The binder covers an exposed strand edge on a bacterial polymer-forming cytoskeletal protein, along with the neighbouring strand and loops. All structures and binding outcomes here come from computation, not measurement.

Target: MRTGFSGSEETLLGRGAEFNGTLTFKDSVRIEGKLTGEISSDGTLIIGEGGEVQAEIKVDTVIIQGRLVGNVQAKSAVELHATGFLKGNVTTVSLNIHKGAIFNGTSSMPEGPITAQPPVQTSTLPDL

Starting binder: NPPLPPIRMKKSPGKEPGNIEITVIVDRKYEEDINNVANGALGMDILSLQIRPRGKDVVHIITVEEKDADEVFEFVKRELEKLGYKVEEIQ

Predicted structure:
Amino acid sequence: MRTGFSGSEETLLGRGAEFNGTLTFKDSVRIEGKLTGEISSDGTLIIGEGGEVQAEIKVDTVIIQGRLVGNVQAKSAVELHATGFLKGNVTTVSLNIHKGAIFNGTSSMPEGPITAQPPVQTSTLPDL
Amino acid sequence: NPPLPPIRMKKSPGKEPGNIEITVIVDRKYEEDINNVANGALGMDILSLQIRPRGKDVVHIITVEEKDADEVFEFVKRELEKLGYKVEEIQ
């Protein structure tokens, strides 16, 4: 029975479930039900097509196929898919919005100008 | 009243044949204006919008089918010009 959970590191809040509170997790969570409150993680949040989330979100990556109302801080990325709805402010280094998606809010980058030390991390966006 | 810096725009071939990428490069201090214009573009027939950093700038990449590229490019340019920006078309 221990070996049956390979690939099951994704936690599921299923259709018909309702959660009100603070959700924390390490790997990934997929929400197909209703969540109200706060979500905090260094991992990936997936709001599936059936998901309805009203929350303040602080994660590494969020993928939105369902409905999200609230502010999002995503360290790496926000992906707003064609079926997705997002209302609120987004802070992230990468925002991808696909045709059909609804985004009603603002976006901003988390980093400000820093001139004390030159950053060594190079962009993969060469001269175009 | 310092003048607004120019905004650089270009069209280039997209990753898939038949697609065009419209790239808009804006100093991050003015990112709110480009975010608002890009939100307007989401109401047009575009394939995707990607926003990512590039040094002191923010870059918006709007992917469209070739047939829609001129319309979307002109929309973005006009909306930025309404806000007072000079738009420089680059290669």

The binder has 91 residues, and every target residue named below is numbered 92 or higher. The binder's third strand pairs with the target edge through backbone hydrogen bonds: Leu47 to Lys99, Leu49 to Ile97 and Ile51 to Leu95. Its first helix lies alongside, reaching Ile97 and the stretch from Gly105 to Met109. Each step changes the parent, meaning the best design so far.

## Step 1: Position 50

Changing Gln50 to Leu is predicted to enhance affinity. On the pairing strand, Gln only grazes target Ser94, Leu95 and Asn96, whereas Leu rests against Asn96, probably covering that surface better. Binder Arg28 gains a hydrogen bond to the Pro110 backbone, while Asn39 loses one to Gly105. This becomes the parent.

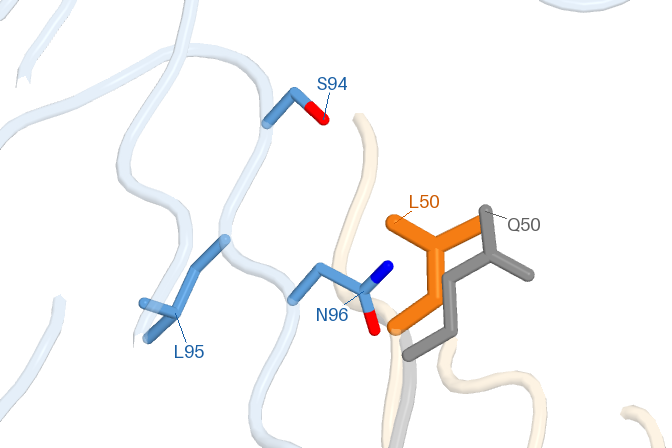
Gln50 to Leu beside Ser94, Leu95 and Asn96, with the old side chain gray, the new one orange and the target blue. Only one of the repeated predictions is pictured each time, with dashes for its possible hydrogen bonds; the text follows the consensus of the predictions, so the two can differ.

## Step 2: Positions 48 and 53

With Ser48 to Asn and Pro53 to Ala, modelled binding is stronger than the parent's. Asn48 hydrogen-bonds to target Asn96, which Ser hardly reached. Ala53 keeps proline's contacts with Val93 and Met109 and, having the backbone NH that proline lacks, plausibly extends the pairing through its new hydrogen bond to Val93. The binder also repositions. Either change could be responsible, and both carry forward.

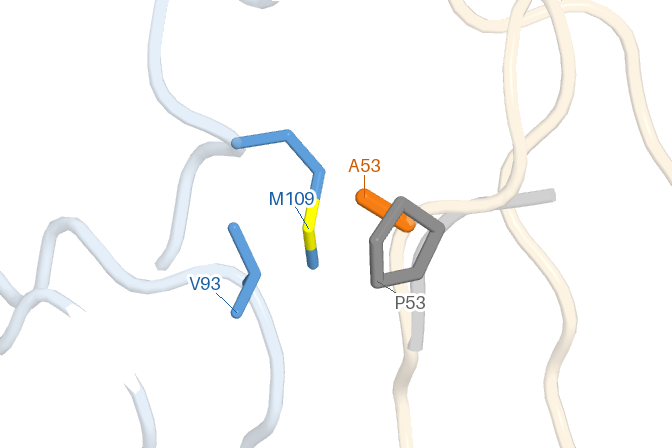
Pro53 to Ala near Val93 and Met109, with the old binder overlaid on the new pose.

## Step 3: Positions 28 and 50

The variant with Arg28 to Tyr and Leu50 to Ser is expected to engage the target less strongly. On the helix, Tyr28 leans on target Glu111 in place of arginine's hydrogen bond to Pro110. Ser50 trades nonpolar contact with Asn96 for a hydrogen bond, which may be worth little in competition with water. Neither change is kept.

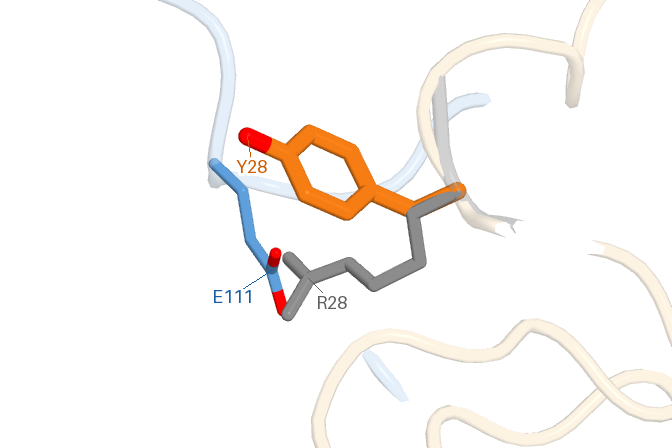
Arg28 to Tyr beside Glu111, with the old binder overlaid on the new pose.

## Step 4: Positions 51 and 53

Ile51 to Arg with Ala53 to Thr is classed as affinity-reducing in the prediction. Arg51 keeps isoleucine's contacts and adds a hydrogen bond to target Ser107, but placing a charge against Leu95 and Met109 is probably costly. Thr53 retains the backbone bond to Val93 while losing snug contact with it. The parent stays.

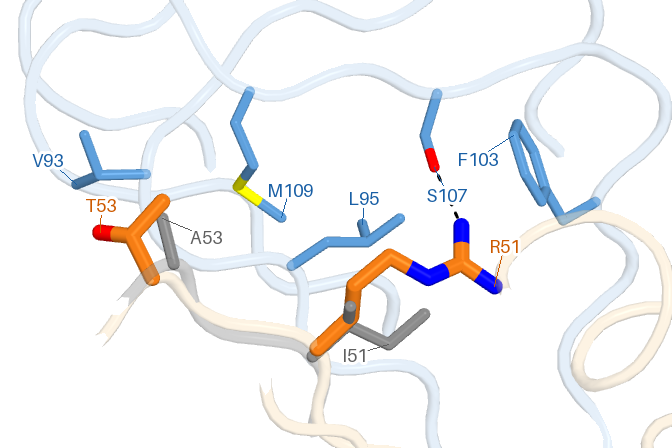
Ile51 to Arg and Ala53 to Thr with Val93, Leu95, Phe103, Ser107 and Met109.

## Step 5: Positions 53 and 56

For Ala53 to Met with Lys56 to Thr, computed binding is on par with the parent's. Met53 makes the same contacts with Val93 and Met109 as Ala, suggesting that a flexible chain fits here. In a binder loop, Thr56 gives up only a glancing contact with target Gln117. The parent is retained.

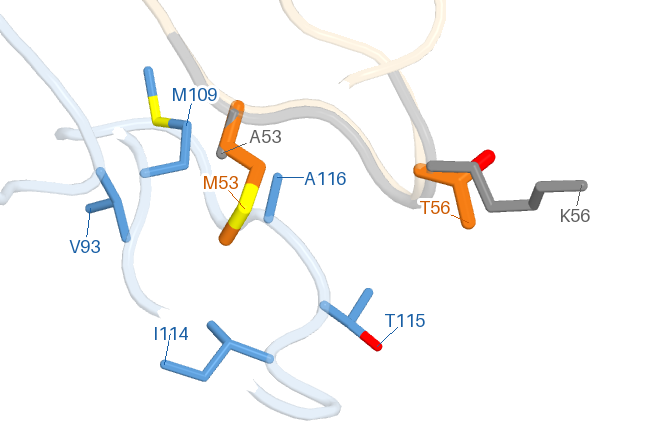
Ala53 to Met and Lys56 to Thr with Val93, Met109 and Ile114 to Ala116, the old binder overlaid on the new pose.

## Step 6: Positions 31 and 52

With Glu31 to Ile and Arg52 to Pro, the binder is predicted to engage far less strongly, and it cannot be placed reliably. In the parent, Glu31 touches target Ser108 and hydrogen-bonds to the Met109 backbone, while Arg52 lies against Ser94. Ile cannot make that side-chain bond, and proline likely distorts the pairing strand. Both are discarded.

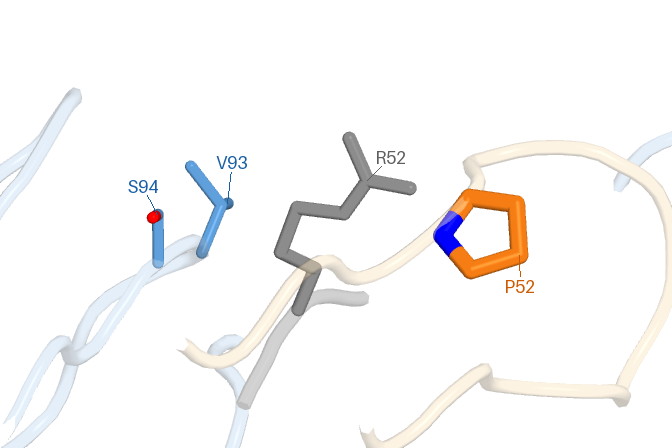
Arg52 to Pro near Val93 and Ser94, with the variant laid onto the parent's pose.

## Step 7: Positions 6 and 50

Pro6 to Lys with Leu50 to Val lowers predicted affinity. Loop position 6 has no lasting target contact either way, and Val50 still meets Asn96. The shorter side chain may cover it less well, but the contacts do not settle the cause. The parent stands.

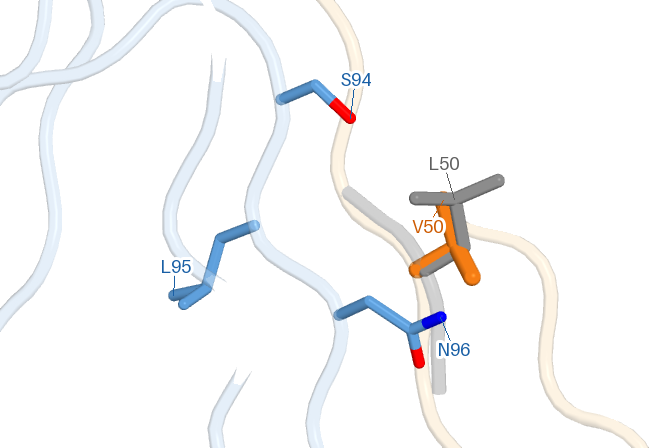
Leu50 to Val beside Ser94, Leu95 and Asn96.

## Step 8: Positions 42 and 48

Modelled binding for Leu42 to Ile with Asn48 to Thr is far weaker than the parent's. Ile42, on the helix, hardly reaches target Ile97, which Leu sat against. Thr48 touches His98 instead of hydrogen-bonding to Asn96, and binder Glu31 loses Ser108. These losses probably add up, and the pair is dropped.

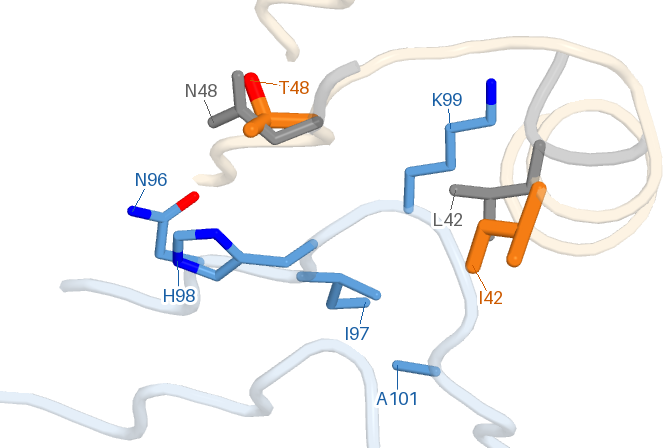
Asn48 to Thr and Leu42 to Ile with Asn96, Ile97, His98, Lys99 and Ala101.

## Step 9: Positions 53 and 88

The variant with Ala53 to Phe and Glu88 to Leu is expected to bind much less strongly. Phe53 adds target Thr92 and Ser108 to alanine's contacts, but the binder moves and Arg28 loses its bond to Pro110. The rigid ring may be too bulky, though an indirect effect from position 88, which has no steady target contact, remains possible. Neither is kept.

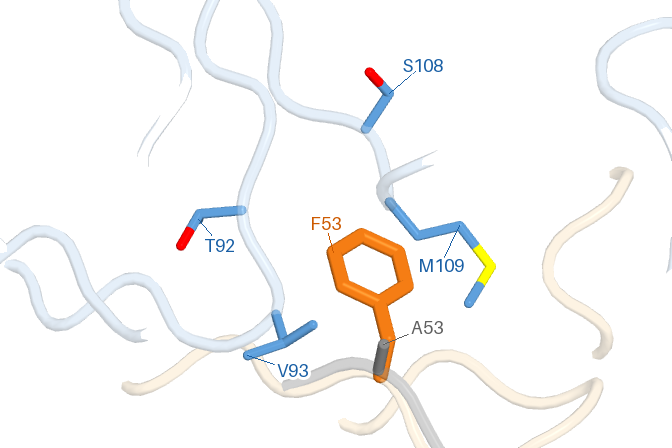
Ala53 to Phe among Thr92, Val93, Ser108 and Met109, with the old binder overlaid on the new pose.

## Step 10: Positions 51 and 88

Ile51 to Leu with Glu88 to Trp is predicted to reduce affinity. Leu51 keeps both backbone and side-chain contact with target Leu95 but loses Met109, suggesting that isoleucine's shape bridges them better. Trp88, on the fifth strand, stays off the target. The parent remains.

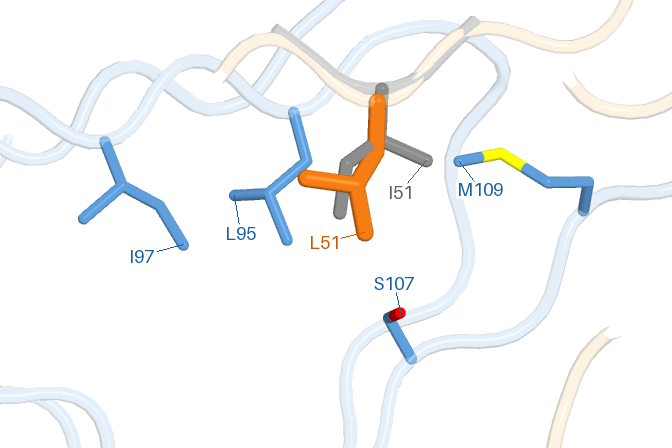
Ile51 to Leu with Leu95, Ile97, Ser107 and Met109, the old binder overlaid on the new pose.

## Step 11: Position 45

With Asp45 to Glu, computed binding is about level with the parent's. Both acids form a salt bridge from this loop to target Lys99, whose flexible side chain presumably accommodates either length. Binder Asn35 gains a hydrogen bond to Ser107 without evident benefit. Asp stays.

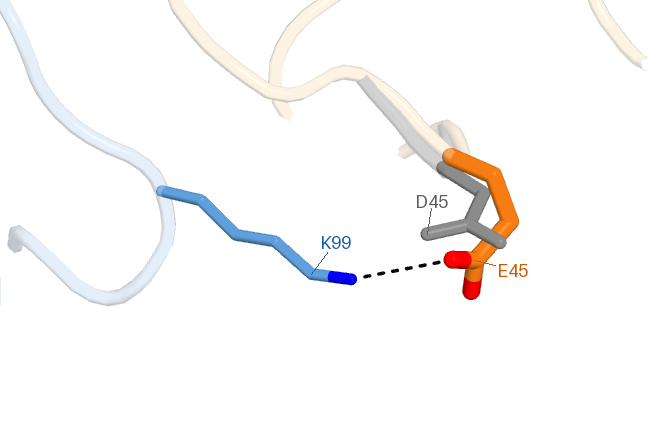
Asp45 to Glu beside Lys99, with the old binder overlaid on the new pose.

## Step 12: Positions 31 and 38

The variant with Glu31 to Asp and Ala38 to Met is predicted to engage the target more strongly. Asp31 gives up glutamate's contacts with Ser108 and Met109, merely skimming Ser107 and Met109, and position 38 has no steady target contact before or after. However, binder Arg28 now meets Glu111 and Asn35 meets Thr106, so the helix may be better seated. Both changes enter the new parent.

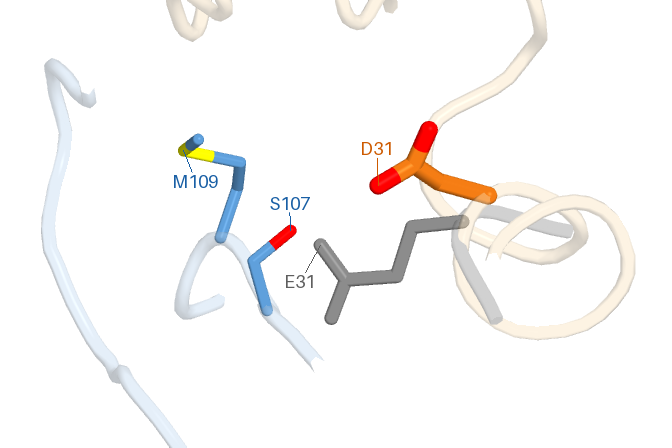
Glu31 to Asp near Ser107 and Met109, with the old binder overlaid on the new pose.

## Step 13: Position 36

Asn36 to Arg is affinity-reducing in the model. Neither side chain at this helix position holds a target contact, so the contacts leave the result unexplained. Asn stays.

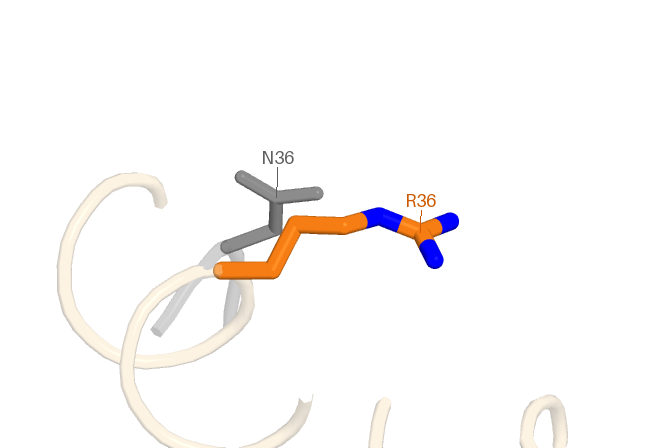
Asn36 to Arg, with the old binder overlaid on the new pose and no target residue near enough to draw.

## Step 14: Position 50

For Leu50 to Met, predicted binding is far weaker than the parent's. Met only brushes Ser94, Leu95 and Asn96, much as Gln did. The binder moves, Arg28 loses Glu111, and Ala53 loses its close fit with Val93. Leucine's branched shape seems to matter beyond hydrophobicity, and Leu is retained.

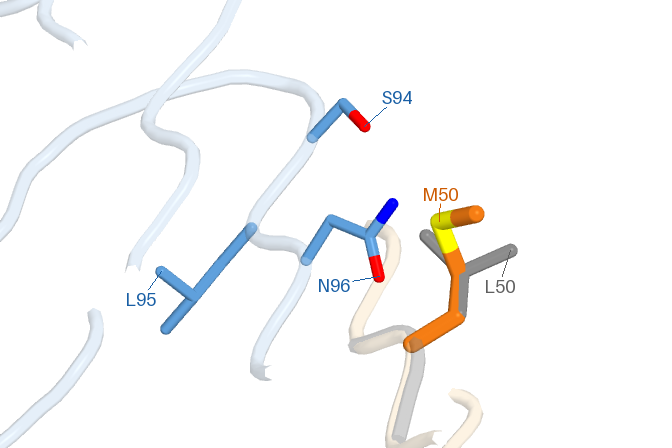
Leu50 to Met beside Ser94, Leu95 and Asn96, with the old binder overlaid on the new pose.

## Step 15: Positions 49 and 53

With Leu49 to Pro and Ala53 to Leu, the binder is expected to engage far less strongly, and no dependable placement emerges. Leu49 had both backbone and side-chain contact with target Ile97, and proline likely breaks this central pairing. How Leu53 alone would suit Val93 and Met109 is unknown. Both are discarded.

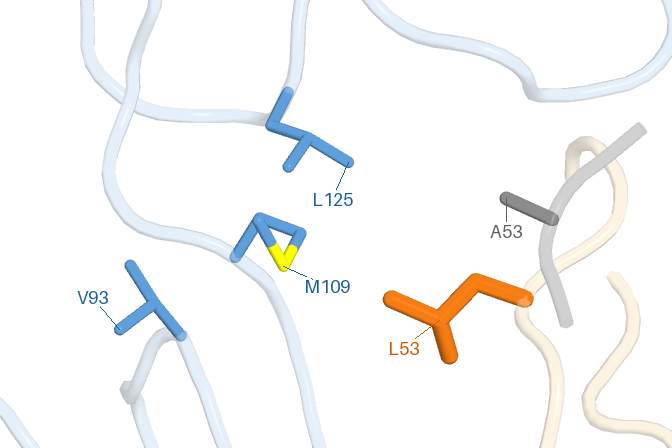
Ala53 to Leu with Val93, Met109 and Leu125.

## Step 16: Position 35

Asn35 to Thr lowers modelled affinity. Asn touches target Thr106 and hydrogen-bonds to the Ser107 backbone, while Thr, probably too short, does neither. The binder resettles, with Leu49 losing side-chain contact with Ile97, and new contacts from Ile25 and Arg54 to the target's terminal Leu128 apparently do not compensate. Asn stays.

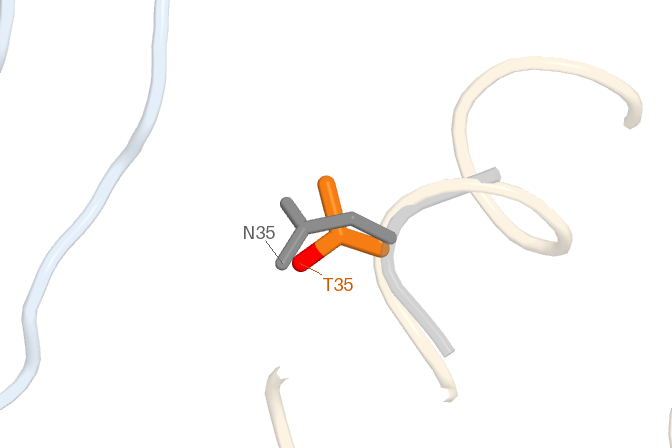
Asn35 to Thr, with the old binder overlaid on the new pose and no target residue near enough to draw.

## What this target wants

The best design comes from step 12 and carries Glu31 to Asp, Ala38 to Met, Ser48 to Asn, Gln50 to Leu and Pro53 to Ala. It is predicted to bind far better than the start, with a confidently modelled interface.

Final binder: NPPLPPIRMKKSPGKEPGNIEITVIVDRKYDEDINNVMNGALGMDILNLLIRARGKDVVHIITVEEKDADEVFEFVKRELEKLGYKVEEIQ

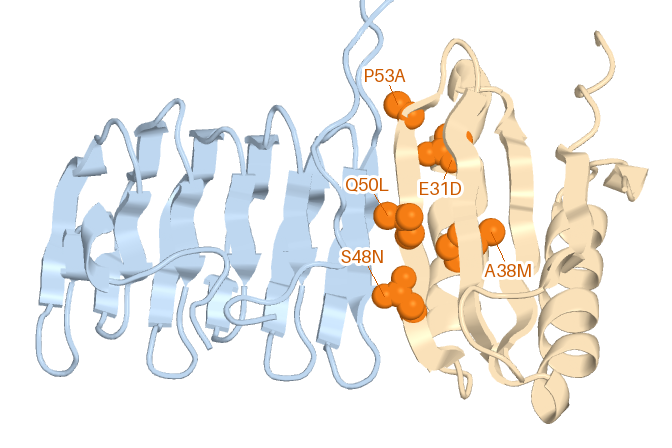
The final complex, with the target pale blue, the binder pale orange and side chains that differ from the start as orange spheres.

The predictions favor an unbroken strand whose positions 47, 49, 51 and 53 pair with target Lys99, Ile97, Leu95 and Val93. On its nonpolar side, they favor Leu49 against Ile97, helped by helix residue Leu42, and Ile51 spanning Leu95 and Met109. Ala suits position 53, where Met also appears tolerated. On the other face, Asn48 and Leu50 attend to target Asn96, and Arg52 covers Ser94.

Around that strand, the models favor an acid at 45 for Lys99, Asn35 for the Ser107 backbone, and Arg28 for Pro110 and Glu111, with Asp31 and Met38 supported only as a pair. Asn39 bonds to Gly105 in the final model.

They argue against Met at 50, Thr at 35 and Arg at 36. Less certainly, because these came in pairs, they disfavor proline in the pairing strand, small residues at 50, a charge at 51 and a bulky ring at 53.